The surface this binder covered, on a sulfurtransferase from Peptoniphilaceae, was made mostly of loops. It offered a mixture of aromatic rings, acidic side chains, lysines and small polar groups. The binder was a minibinder of 75 residues.

The target sequence: MKRYFKKLLILFLALGVLASCSKKQEEKTSEKQTEQKKENTTTKQVNKQTVFVDADYVKDVIDGKNADSKKFVIAEVSWGETKDSPDYLQNHIKGAIHINTDTVEKEPVWNFRNPEELKKGLLNYGIDKDTVVILYGQNTGCARVATAYLYAGVENVKILNGGLKSWTDKNYPVEKEETKPTPITDFKTKIPAHPEYITSIETVKEKLGKDDNFQLISIRSENEWLGKESGYTYIPRAGEPKGALWGKAGHDKQSMDAYTDKDGKYKDFSEIKKMWEEQGISTKKQLAFYCGTGWRGSVAFLIAHENGLNASLYDGGWNEWQMNDELPVQIGDPKSKDVEYKKVGDLPKDKASKDPSCKD

The starting binder: LAISEEKLKKAFEKEVKFYGVEGDVPAMFKKYFSLYESHPLSELLVGLPQDSEEFKEIRNRIFMSFVPRHEMSQQ

Structure prediction before any mutation:
Amino acid sequence: MKRYFKKLLILFLALGVLASCSKKQEEKTSEKQTEQKKENTTTKQVNKQTVFVDADYVKDVIDGKNADSKKFVIAEVSWGETKDSPDYLQNHIKGAIHINTDTVEKEPVWNFRNPEELKKGLLNYGIDKDTVVILYGQNTGCARVATAYLYAGVENVKILNGGLKSWTDKNYPVEKEETKPTPITDFKTKIPAHPEYITSIETVKEKLGKDDNFQLISIRSENEWLGKESGYTYIPRAGEPKGALWGKAGHDKQSMDAYTDKDGKYKDFSEIKKMWEEQGISTKKQLAFYCGTGWRGSVAFLIAHENGLNASLYDGGWNEWQMNDELPVQIGDPKSKDVEYKKVGDLPKDKASKDPSCKD
Amino acid sequence: LAISEEKLKKAFEKEVKFYGVEGDVPAMFKKYFSLYESHPLSELLVGLPQDSEEFKEIRNRIFMSFVPRHEMSQQ
């Protein structure tokens, strides 16, 4: 009963971050001649707001064939130091550095690190506000890092849609030799430059159920949404903030099945928007996305952000919410007559989940 | 190290079993050992008797630091 992402990556790819850029293209200014249709051929130029990119864009950046080639970093994202990162060591996009997810978040709440800690990590990787950062990885960790970097003030953050598999499917170059970052000393803007990309638990407490233009969106599995399990082996309580809407996700704490096509790429935004509307989510409102600890929620935030929505990540997620005994909780489907409303302090502490990728 | 790698591995295996952490134990220990070696709390172990309650408590805190990282890195 599980659905792993192995296929998605199948092989050796991150779960991937997916969204097609519209290829429509490409604008139609072409009534002048038939040859103008031929000239509407490429999607290689992307704007700063676009996050999810294809392998052809990344290849052009690496090859010096894109305006973004002037100052860029390609990075594989996973937890651990380089020597402990088997996906990076096995093979990586030619010229990619390794970025450790520990540089953006820390225990016990697993929220983003404070601005000075984030800046130290960015500078150690040779990244300032003007660096085009292209991320990929096996799981939603690259979305987590991308969100931290946008919040800090990196203007151009990209994620390779479909991960390493989309690169190797094109037979594009990989290597095993480590590329080391070259540290720098000046980020060139204040940190965070975009505090509005993160919604705090205090803002959720202030607005949820009180501001009709604010929606809190759970990017969690059905079992997590219904309060059947927390989704995590280290989170003892299950449930949702009272008043949250369900944005769906996948079958576990890493999967995004509702957001991905069978090739491991993210669906077109029109399809995601339709799913959100069916769930009662309005793209005209202020949207705060969350999950357990902010990884899956970052994927949905980035999709909304690249499409110009008023979006943020509620970084603390269910993990931070369930640490506060007085906060209101819903258990079950709020559309059902069987839904229960409680306080966190009344929840059982035996709802931690087993890791579904291992044998019982 | 304040404890031999072999003794640390045995303690780790007991903690994995006690807390129900799933995964390939040899691979998990490799990443755990790297975290242990660089963890700020491991400095507090220097000079403590390995069988003391203080040593065991600090080692357990390092183990509980590993668990969320391991869970998010699965797949």
């Amino acid at each position: 009963m599980k659905r792993y992402f192995k296929k998605l990556l199948i092989l050796f790819l991150a779960l991937g971050v997916l969204a097609s850029c519209s290829k429509k293209q490409e604008e139609k200014t072409s009534e002048k001649q038939t040859e103008q249709k031929k000239e509407n051929t490429t999607t290689k130029q992307v704007n700063k707001q676009t996050v999810f990119v294809d392998a052809d864009y990344v290849k052009d950046v690496i090859d010096g064939k894109n305006a973004d080639s002037k100052k860029f970093v390609i990075a594989e994202v996973s937890w651990g130091e380089t020597k402990d990162s088997p996906d990076y060591l096995q093979n990586h996009i030619k010229g990619a550095i390794h970025i450790n997810t520990d540089t953006v978040e820390k225990e016990p709440v697993w929220n983003f690190r404070n601005p000075e800690e984030l800046k130290k990590g960015l500078l150690n990787y040779g990244i300032d506000k003007d660096t085009v950062v292209i991320l990929y990885g096996q799981n939603t960790g690259c979305a987590r890092v991308a969100t931290a970097y946008l919040y800090a003030g990196v203007e151009n953050v990209k994620i390779l849609n479909g991960g390493l598999k989309s690169w190797t499917d094109k037979n594009y170059p990989v290597e095993k030799e480590e590329t080391k970052p070259t540290p720098i000393t000046d980020f060139k803007t204040k940190i965070p430059a975009h505090p509005e990309y993160i919604t705090s638990i205090e803002t959720v407490k202030e607005k949820l159920g009180k501001d009709d233009n604010f929606q809190l969106i759970s990017i969690r599995s059905e079992n997590e949404w219904l309060g059947k399990e927390s989704g995590y082996t280290y989170i003892p309580r299950a449930g949702e903030p009272k008043g949250a809407l369900w944005g769906k996700a996948g079958h576990d704490k890493q999967s995004m099945d509702a957001y991905t096509d069978k090739d491991g790429k993210y669906k077109d935004f029109s399809e995601i928007k339709k799913m959100w509307e069916e769930q009662g989510i309005s793209t005209k409102k202020q949207l705060a996305f969350y999950c357990g600890t902010g990884w899956r929620g970052s994927v949905a935030f980035l999709i909304a952000h690249e499409n110009g929505l008023n979006a943020s990540l509620y970084d603390g997620g269910w993990n931070e919410w369930q640490m506060n005994d007085e906060l209101p909780v819903q258990i079950g489907d709020p559309k059902s007559k069987d839904v229960e409303y409680k306080k966190v302090g009344d929840l059982p502490k035996d709802k931690a989940s087993k890791d579904p990728s291992c044998k019982d | 190290l304040a404890i031999s790698e072999e003794k640390l591995k045995k303690a780790f295996e007991k903690e994995v079993k006690f807390y129900g952490v799933e995964g390939d134990v040899p691979a998990m220990f490799k990443k755990y050992f790297s975290l242990y070696e660089s963890h700020p709390l491991s400095e507090l172990l220097v000079g403590l008797p390995q069988d003391s309650e203080e040593f065991k408590e600090i080692r357990n805190r390092i183990f509980m630091s590993f668990v969320p990282r391991h869970e998010m890195s699965q797949q």

Every structure and outcome described here came from a model's prediction, and none from an experiment.

In the starting model, the binder touched the target with two helices. From helix 2, Lys31 hydrogen-bonded to the backbone of the target's Trp79 and Asp84, and Ser34 to the target's Lys83 and Asp84. Helix 4 supplied a run of contacts between binder positions 65 and 73. Each round edited the best binder so far, which we will call the parent sequence.

## Round 1: positions 22 and 72

With Glu22 to Lys and Met72 to Phe, the variant was predicted to bind far more weakly than the parent sequence. Met72 had rested against the target's Trp295, its backbone hydrogen-bonded to Asn139 and Gln254, while Glu22 sat in a loop without a lasting contact. The variant could not be placed reliably on the target. A rigid ring may have fitted poorly where a flexible chain had been, though either edit could have been responsible.

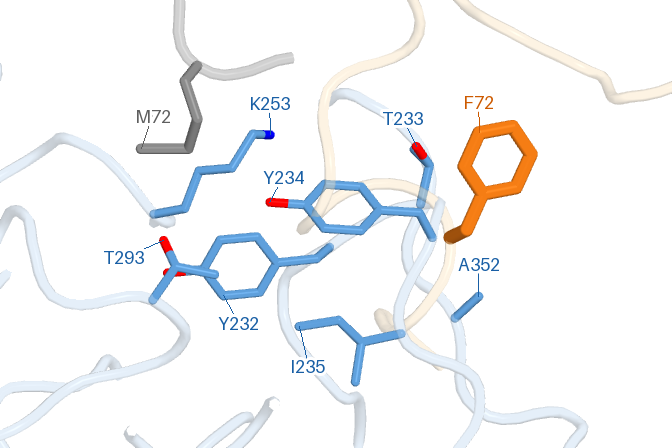
Met72 to Phe, overlaid on the earlier pose near the target's Tyr232, Tyr234 and Thr293, with the old side chain gray, the new one orange and target residues blue. Throughout, dashed lines are the polar contacts of just the one model drawn; the discussion ignores those that don't recur across predictions.

## Round 2: position 71

When Glu71 to Asp was introduced, predicted binding weakened sharply. Glu71 had hydrogen-bonded to the target's Thr233 and lain against Thr233, Tyr234 and Lys253. With Asp, no convincing pose remained. Aspartate keeps the charge but is one carbon shorter, so reach probably mattered here.

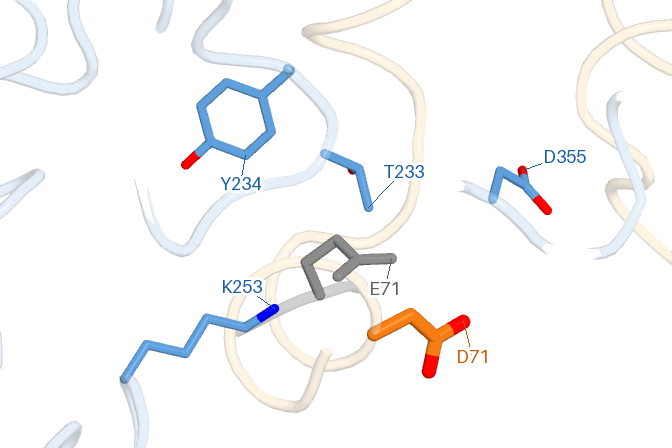
Glu71 to Asp, with the target's Thr233, Tyr234 and Lys253.

## Round 3: positions 69 and 74

Swapping in Arg69 to Met and Gln74 to Phe left a much weaker predicted binder. Arg69 had formed salt bridges with the target's Asp102 and Glu107 and packed against Trp79 and Trp110, although it also lay near the like-charged Arg113. Gln74 only grazed the target. The variant's placement was uncertain. Methionine cannot form salt bridges, a plausible cost, but the two edits were not separated.

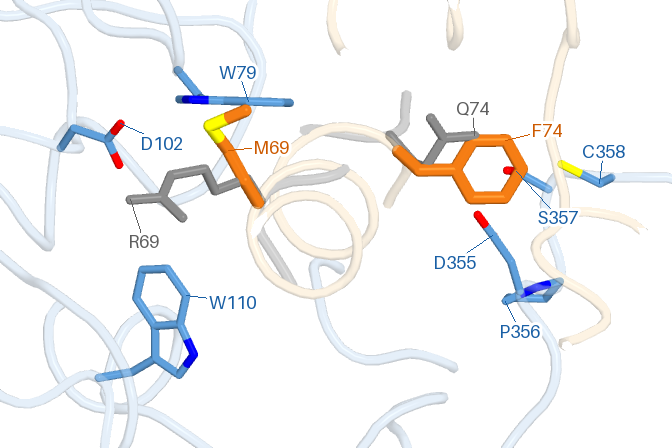
Arg69 to Met and Gln74 to Phe, overlaid on the earlier pose, with the target's Trp79, Asp102, Trp110 and Pro356.

## Round 4: positions 20 and 69

The variant carrying Gly20 to Gln and Arg69 to Phe was also expected to bind far more weakly. Gly20 had just brushed the target's Lys354, and the new sequence found no dependable pose. Phenylalanine might suit the two target tryptophans around position 69, but it offers nothing to the two acids. Losing a flexible loop glycine may also have hurt.

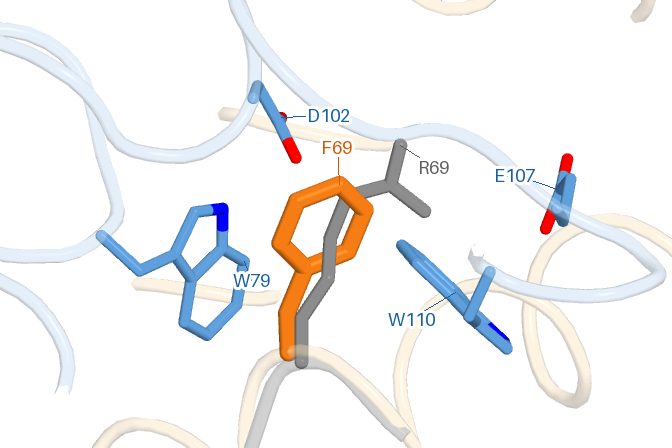
Arg69 to Phe, overlaid on the earlier pose among the target's Trp79, Asp102, Glu107 and Trp110.

## Round 5: positions 50 and 72

When Gln50 to Thr and Met72 to Lys went in, predicted binding improved. The pose shifted, and Lys72 kept the packing on the target's Trp295, added Trp110 and formed a salt bridge with Glu105, in place of the backbone hydrogen bonds of Met72. Lysine can lay its carbon chain along aromatic rings while its tip meets an acid. That made it the likelier contributor, since position 50 held no steady contact before or after, but neither edit was tested alone. Both entered the parent sequence.

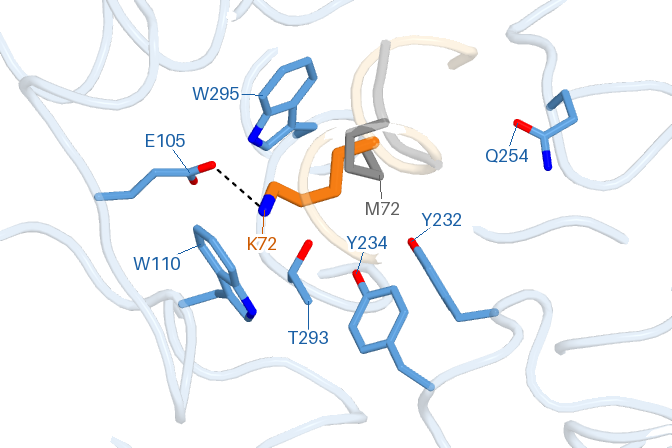
Met72 to Lys, with the target's Glu105, Trp110 and Trp295.

## Round 6: position 71

Swapping in Glu71 to Tyr greatly weakened predicted binding. In the parent sequence, Glu71 now hydrogen-bonded to both the backbone and the side chain of the target's Thr233. The tyrosine variant had no trustworthy pose, perhaps because a bulky ring with one hydroxyl could not reproduce that arrangement.

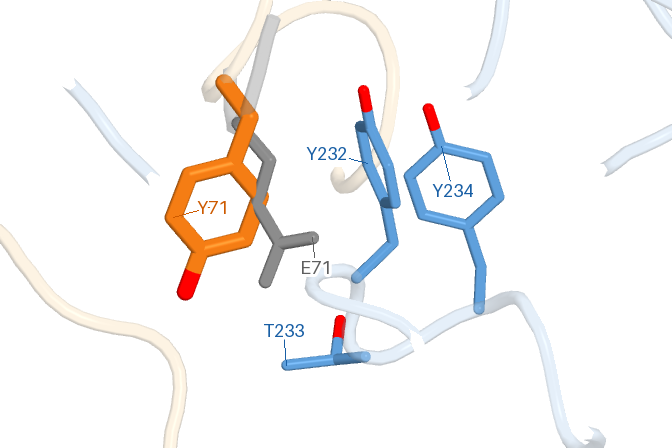
Glu71 to Tyr, overlaid on the earlier pose beside the target's Tyr232, Thr233 and Tyr234.

## Round 7: positions 69 and 71

With Arg69 to Val and Glu71 to Lys, the variant was a far weaker binder in the model, and its position on the target was unresolved. Valine lacks the length and charge that let Arg69 reach the target's Asp102 and Glu107. Lysine cannot accept hydrogen bonds from the target's Thr233 as glutamate can. Either loss might have been enough.

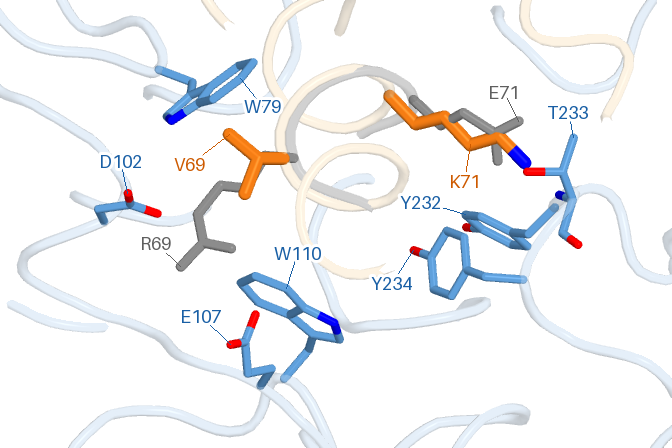
Arg69 to Val and Glu71 to Lys, overlaid on the earlier pose, with the target's Asp102, Glu107 and Thr233.

## Round 8: positions 71 and 72

When Glu71 to Gln and Lys72 to Leu were introduced, computed binding fell steeply. No reliable pose emerged. Glutamine keeps glutamate's length without its charge, and leucine cannot make the salt bridge to the target's Glu105. Because they came together, we cannot say whether glutamine alone would have been tolerated.

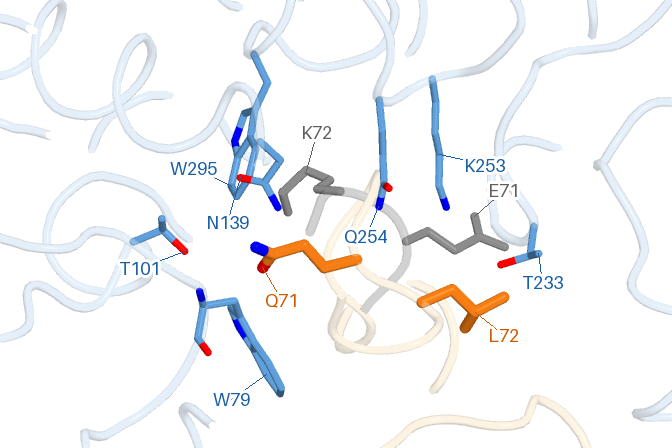
Glu71 to Gln and Lys72 to Leu, with the target's Thr233, Lys253 and Trp295.

## Round 9: position 43

Swapping in Glu43 to Lys left about an equally good predicted binder. This helix 3 position made no lasting target contact with either charge, which probably explains the indifference. Elsewhere, the binder's Tyr19 picked up packing on the target's Pro356, without evident benefit. The edit was not kept.

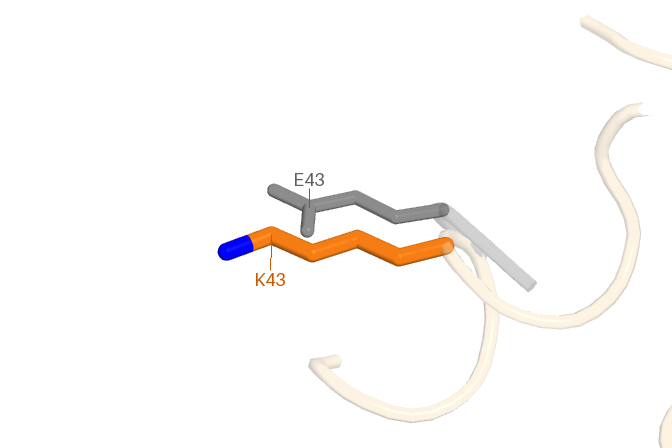
Glu43 to Lys, with no target residue near enough to be drawn.

## Round 10: position 72

The Lys72 to Phe variant was predicted to bind far more weakly than the parent sequence. Lys72 had paired with the target's Glu105 and packed on Trp110 and Trp295, whereas Phe gave no credible pose. Lost charge was unlikely to be the whole story, since neutral methionine had supported a pose here. The site seemed to prefer a slender, flexible chain.

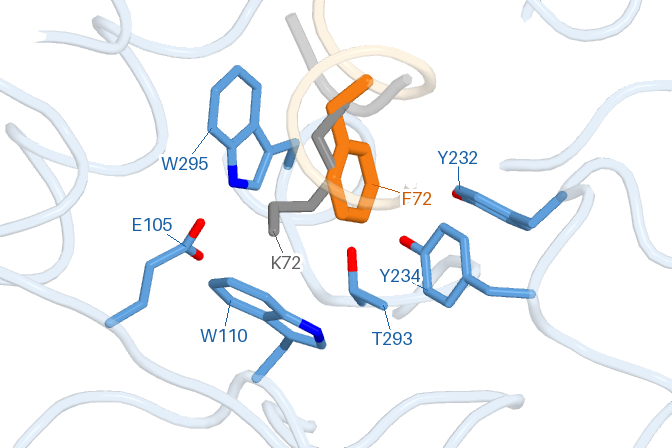
Lys72 to Phe, overlaid on the earlier pose near the target's Glu105, Trp110 and Trp295.

## Round 11: positions 11 and 17

When Ala11 to Gly and Lys17 to Glu were introduced, modelled binding improved. Both lay in helix 1, and neither steadily touched the target before or after, so the contacts did not explain the gain. Both were carried forward.

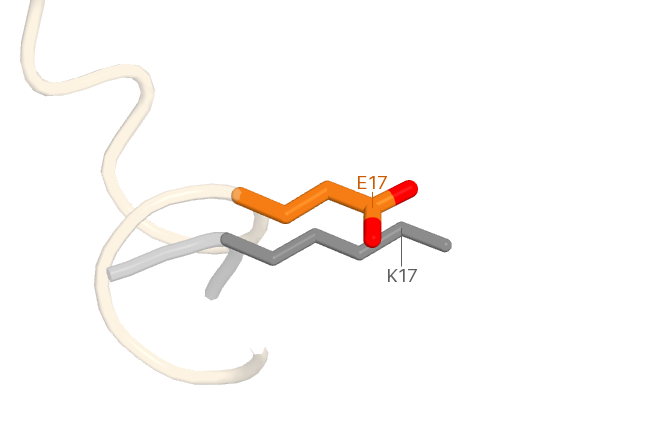
Lys17 to Glu, with no target residue within drawing range.

## Round 12: position 68

Swapping in Pro68 to Ala made a stronger predicted binder. Alanine packed on the target's Trp110 and Tyr234, just as proline had. The new contacts appeared in helix 1, where the backbone of Phe18 hydrogen-bonded to the target's Lys351 and Tyr19 settled against Thr233 and Lys351. Alanine restores a backbone amide hydrogen that proline lacks, which may have relaxed helix 4 and let helix 1 approach. The edit joined the parent sequence.

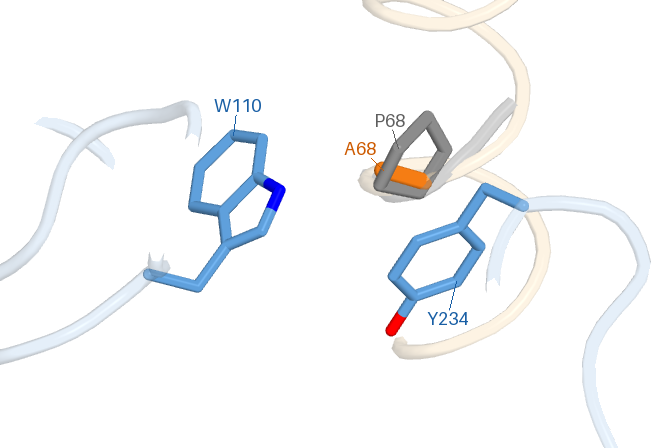
Pro68 to Ala, against the target's Trp110 and Tyr234.

## Round 13: positions 18 and 74

With Phe18 to Gln and Gln74 to Ile, the variant was expected to bind much more weakly. Position 18 lost its backbone hydrogen bond to the target's Lys351. Gln74, in the terminal loop, had by now hydrogen-bonded to the target's Lys253 and packed on Gln254, but isoleucine kept only a backbone bond to Gln254.

The pose shifted, and the binder also lost contacts from Tyr19 to Lys351, Lys31 to Asp84 and Met64 to Ala352. A new bond from the Lys72 backbone to the target's Asn139 evidently did not compensate. The blame could not be divided between the edits.

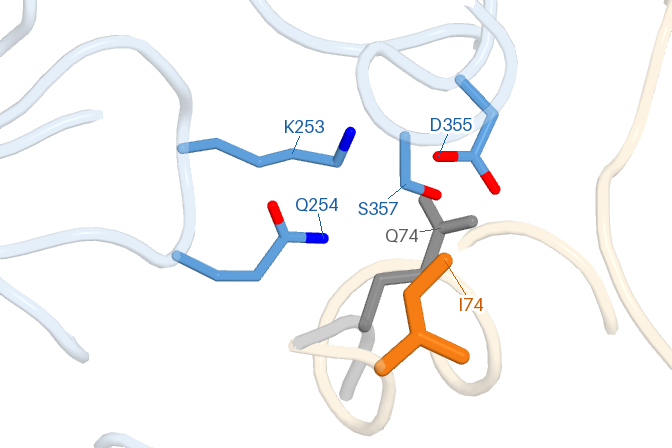
Gln74 to Ile, with the target's Lys253 and Gln254.

## Round 14: position 71

When Glu71 to Leu was introduced, predicted binding dropped heavily. Leucine still touched the target's Thr233, but both hydrogen bonds disappeared, along with packing on Tyr232 and Lys253. The binder shifted, and the contacts of its Phe18 and Tyr19 vanished. Together with Asp and Tyr, this suggested that the position needed both glutamate's reach and its carboxylate.

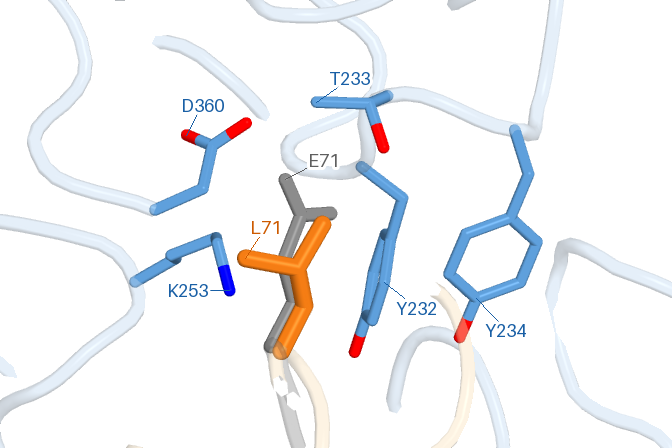
Glu71 to Leu, with the target's Tyr232, Thr233 and Lys253.

## Round 15: positions 19 and 74

Swapping in Tyr19 to Lys and Gln74 to Leu left a far weaker predicted binder, with no settled pose. Lysine replaced the ring that had lain on the target's Thr233 and Lys351, and may have been repelled by the latter. Leucine could not offer a side-chain hydrogen bond to the target's Lys253. Either could have contributed.

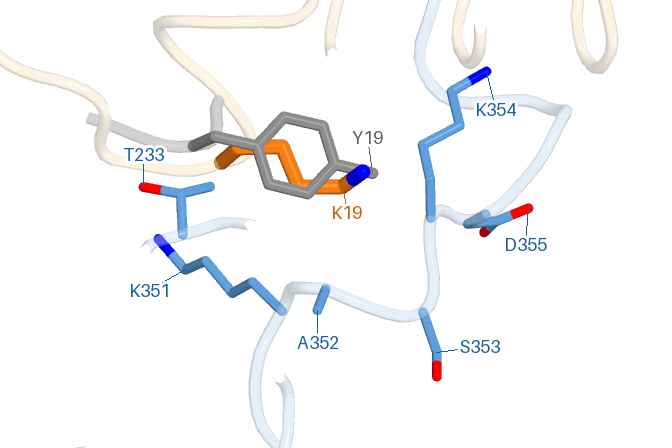
Tyr19 to Lys, overlaid on the earlier pose near the target's Thr233 and Lys351.

## Round 16: positions 19 and 55

The variant with Tyr19 to Glu and Phe55 to Asp was predicted to bind far more weakly, and could not be positioned with confidence. An acid might have suited the target's Lys351, but it gave up the ring's packing surface. Phe55 had no steady target contact, though a charge at this helix 4 position could have disturbed the binder's own fold.

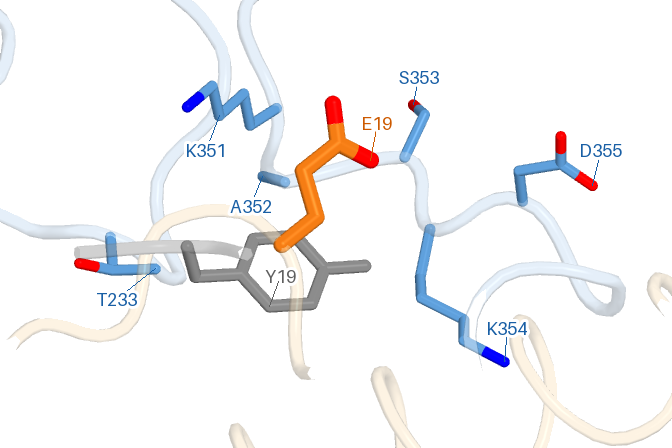
Tyr19 to Glu, overlaid on the earlier pose near the target's Thr233, Lys351 and Lys354.

## What this target wanted

The best design came from round 12 and carried Ala11 to Gly, Lys17 to Glu, Gln50 to Thr, Pro68 to Ala and Met72 to Lys. It was predicted to bind far better than the starting binder, with a confidently modelled interface.

Its sequence: LAISEEKLKKGFEKEVEFYGVEGDVPAMFKKYFSLYESHPLSELLVGLPTDSEEFKEIRNRIFMSFVARHEKSQQ

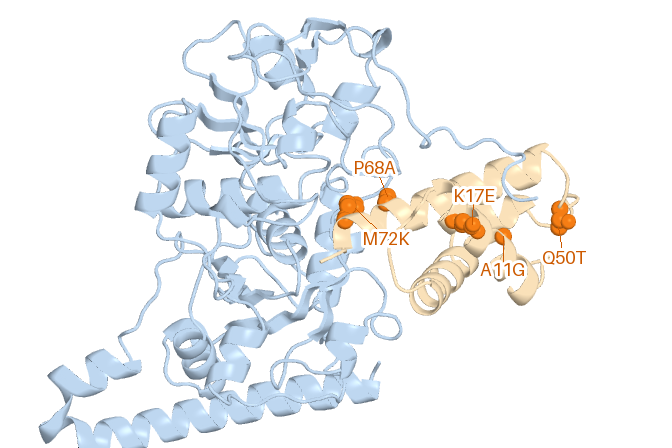
The whole final complex, with the target pale blue, the binder pale orange and side chains that differ from the start as orange spheres.

The predictions favored an interface centered on helix 4. Binder positions 69 and 72 suited long, flexible, positive side chains, arginine and lysine, which lay along the target's tryptophans and paired with Asp102, Glu107 and Glu105. Position 71 called for glutamate, hydrogen-bonded to the target's Thr233, and position 68 did better with alanine than proline.

Around that core, the models favored keeping Phe18 and Tyr19 by the target's Lys351 and a polar Gln74 by Lys253, although these, like Arg69, were only changed in paired edits. The contacts of the binder's Lys31 and Ser34 were present at both start and finish, but neither residue was edited.

The predictions argued against shortening Glu71 or removing its carboxylate, placing a ring at 71 or 72, and probably against giving up the charge at 69. Although this surface was rich in aromatic residues, every variant that traded a charged contact residue for a hydrophobic one was predicted to bind much more weakly.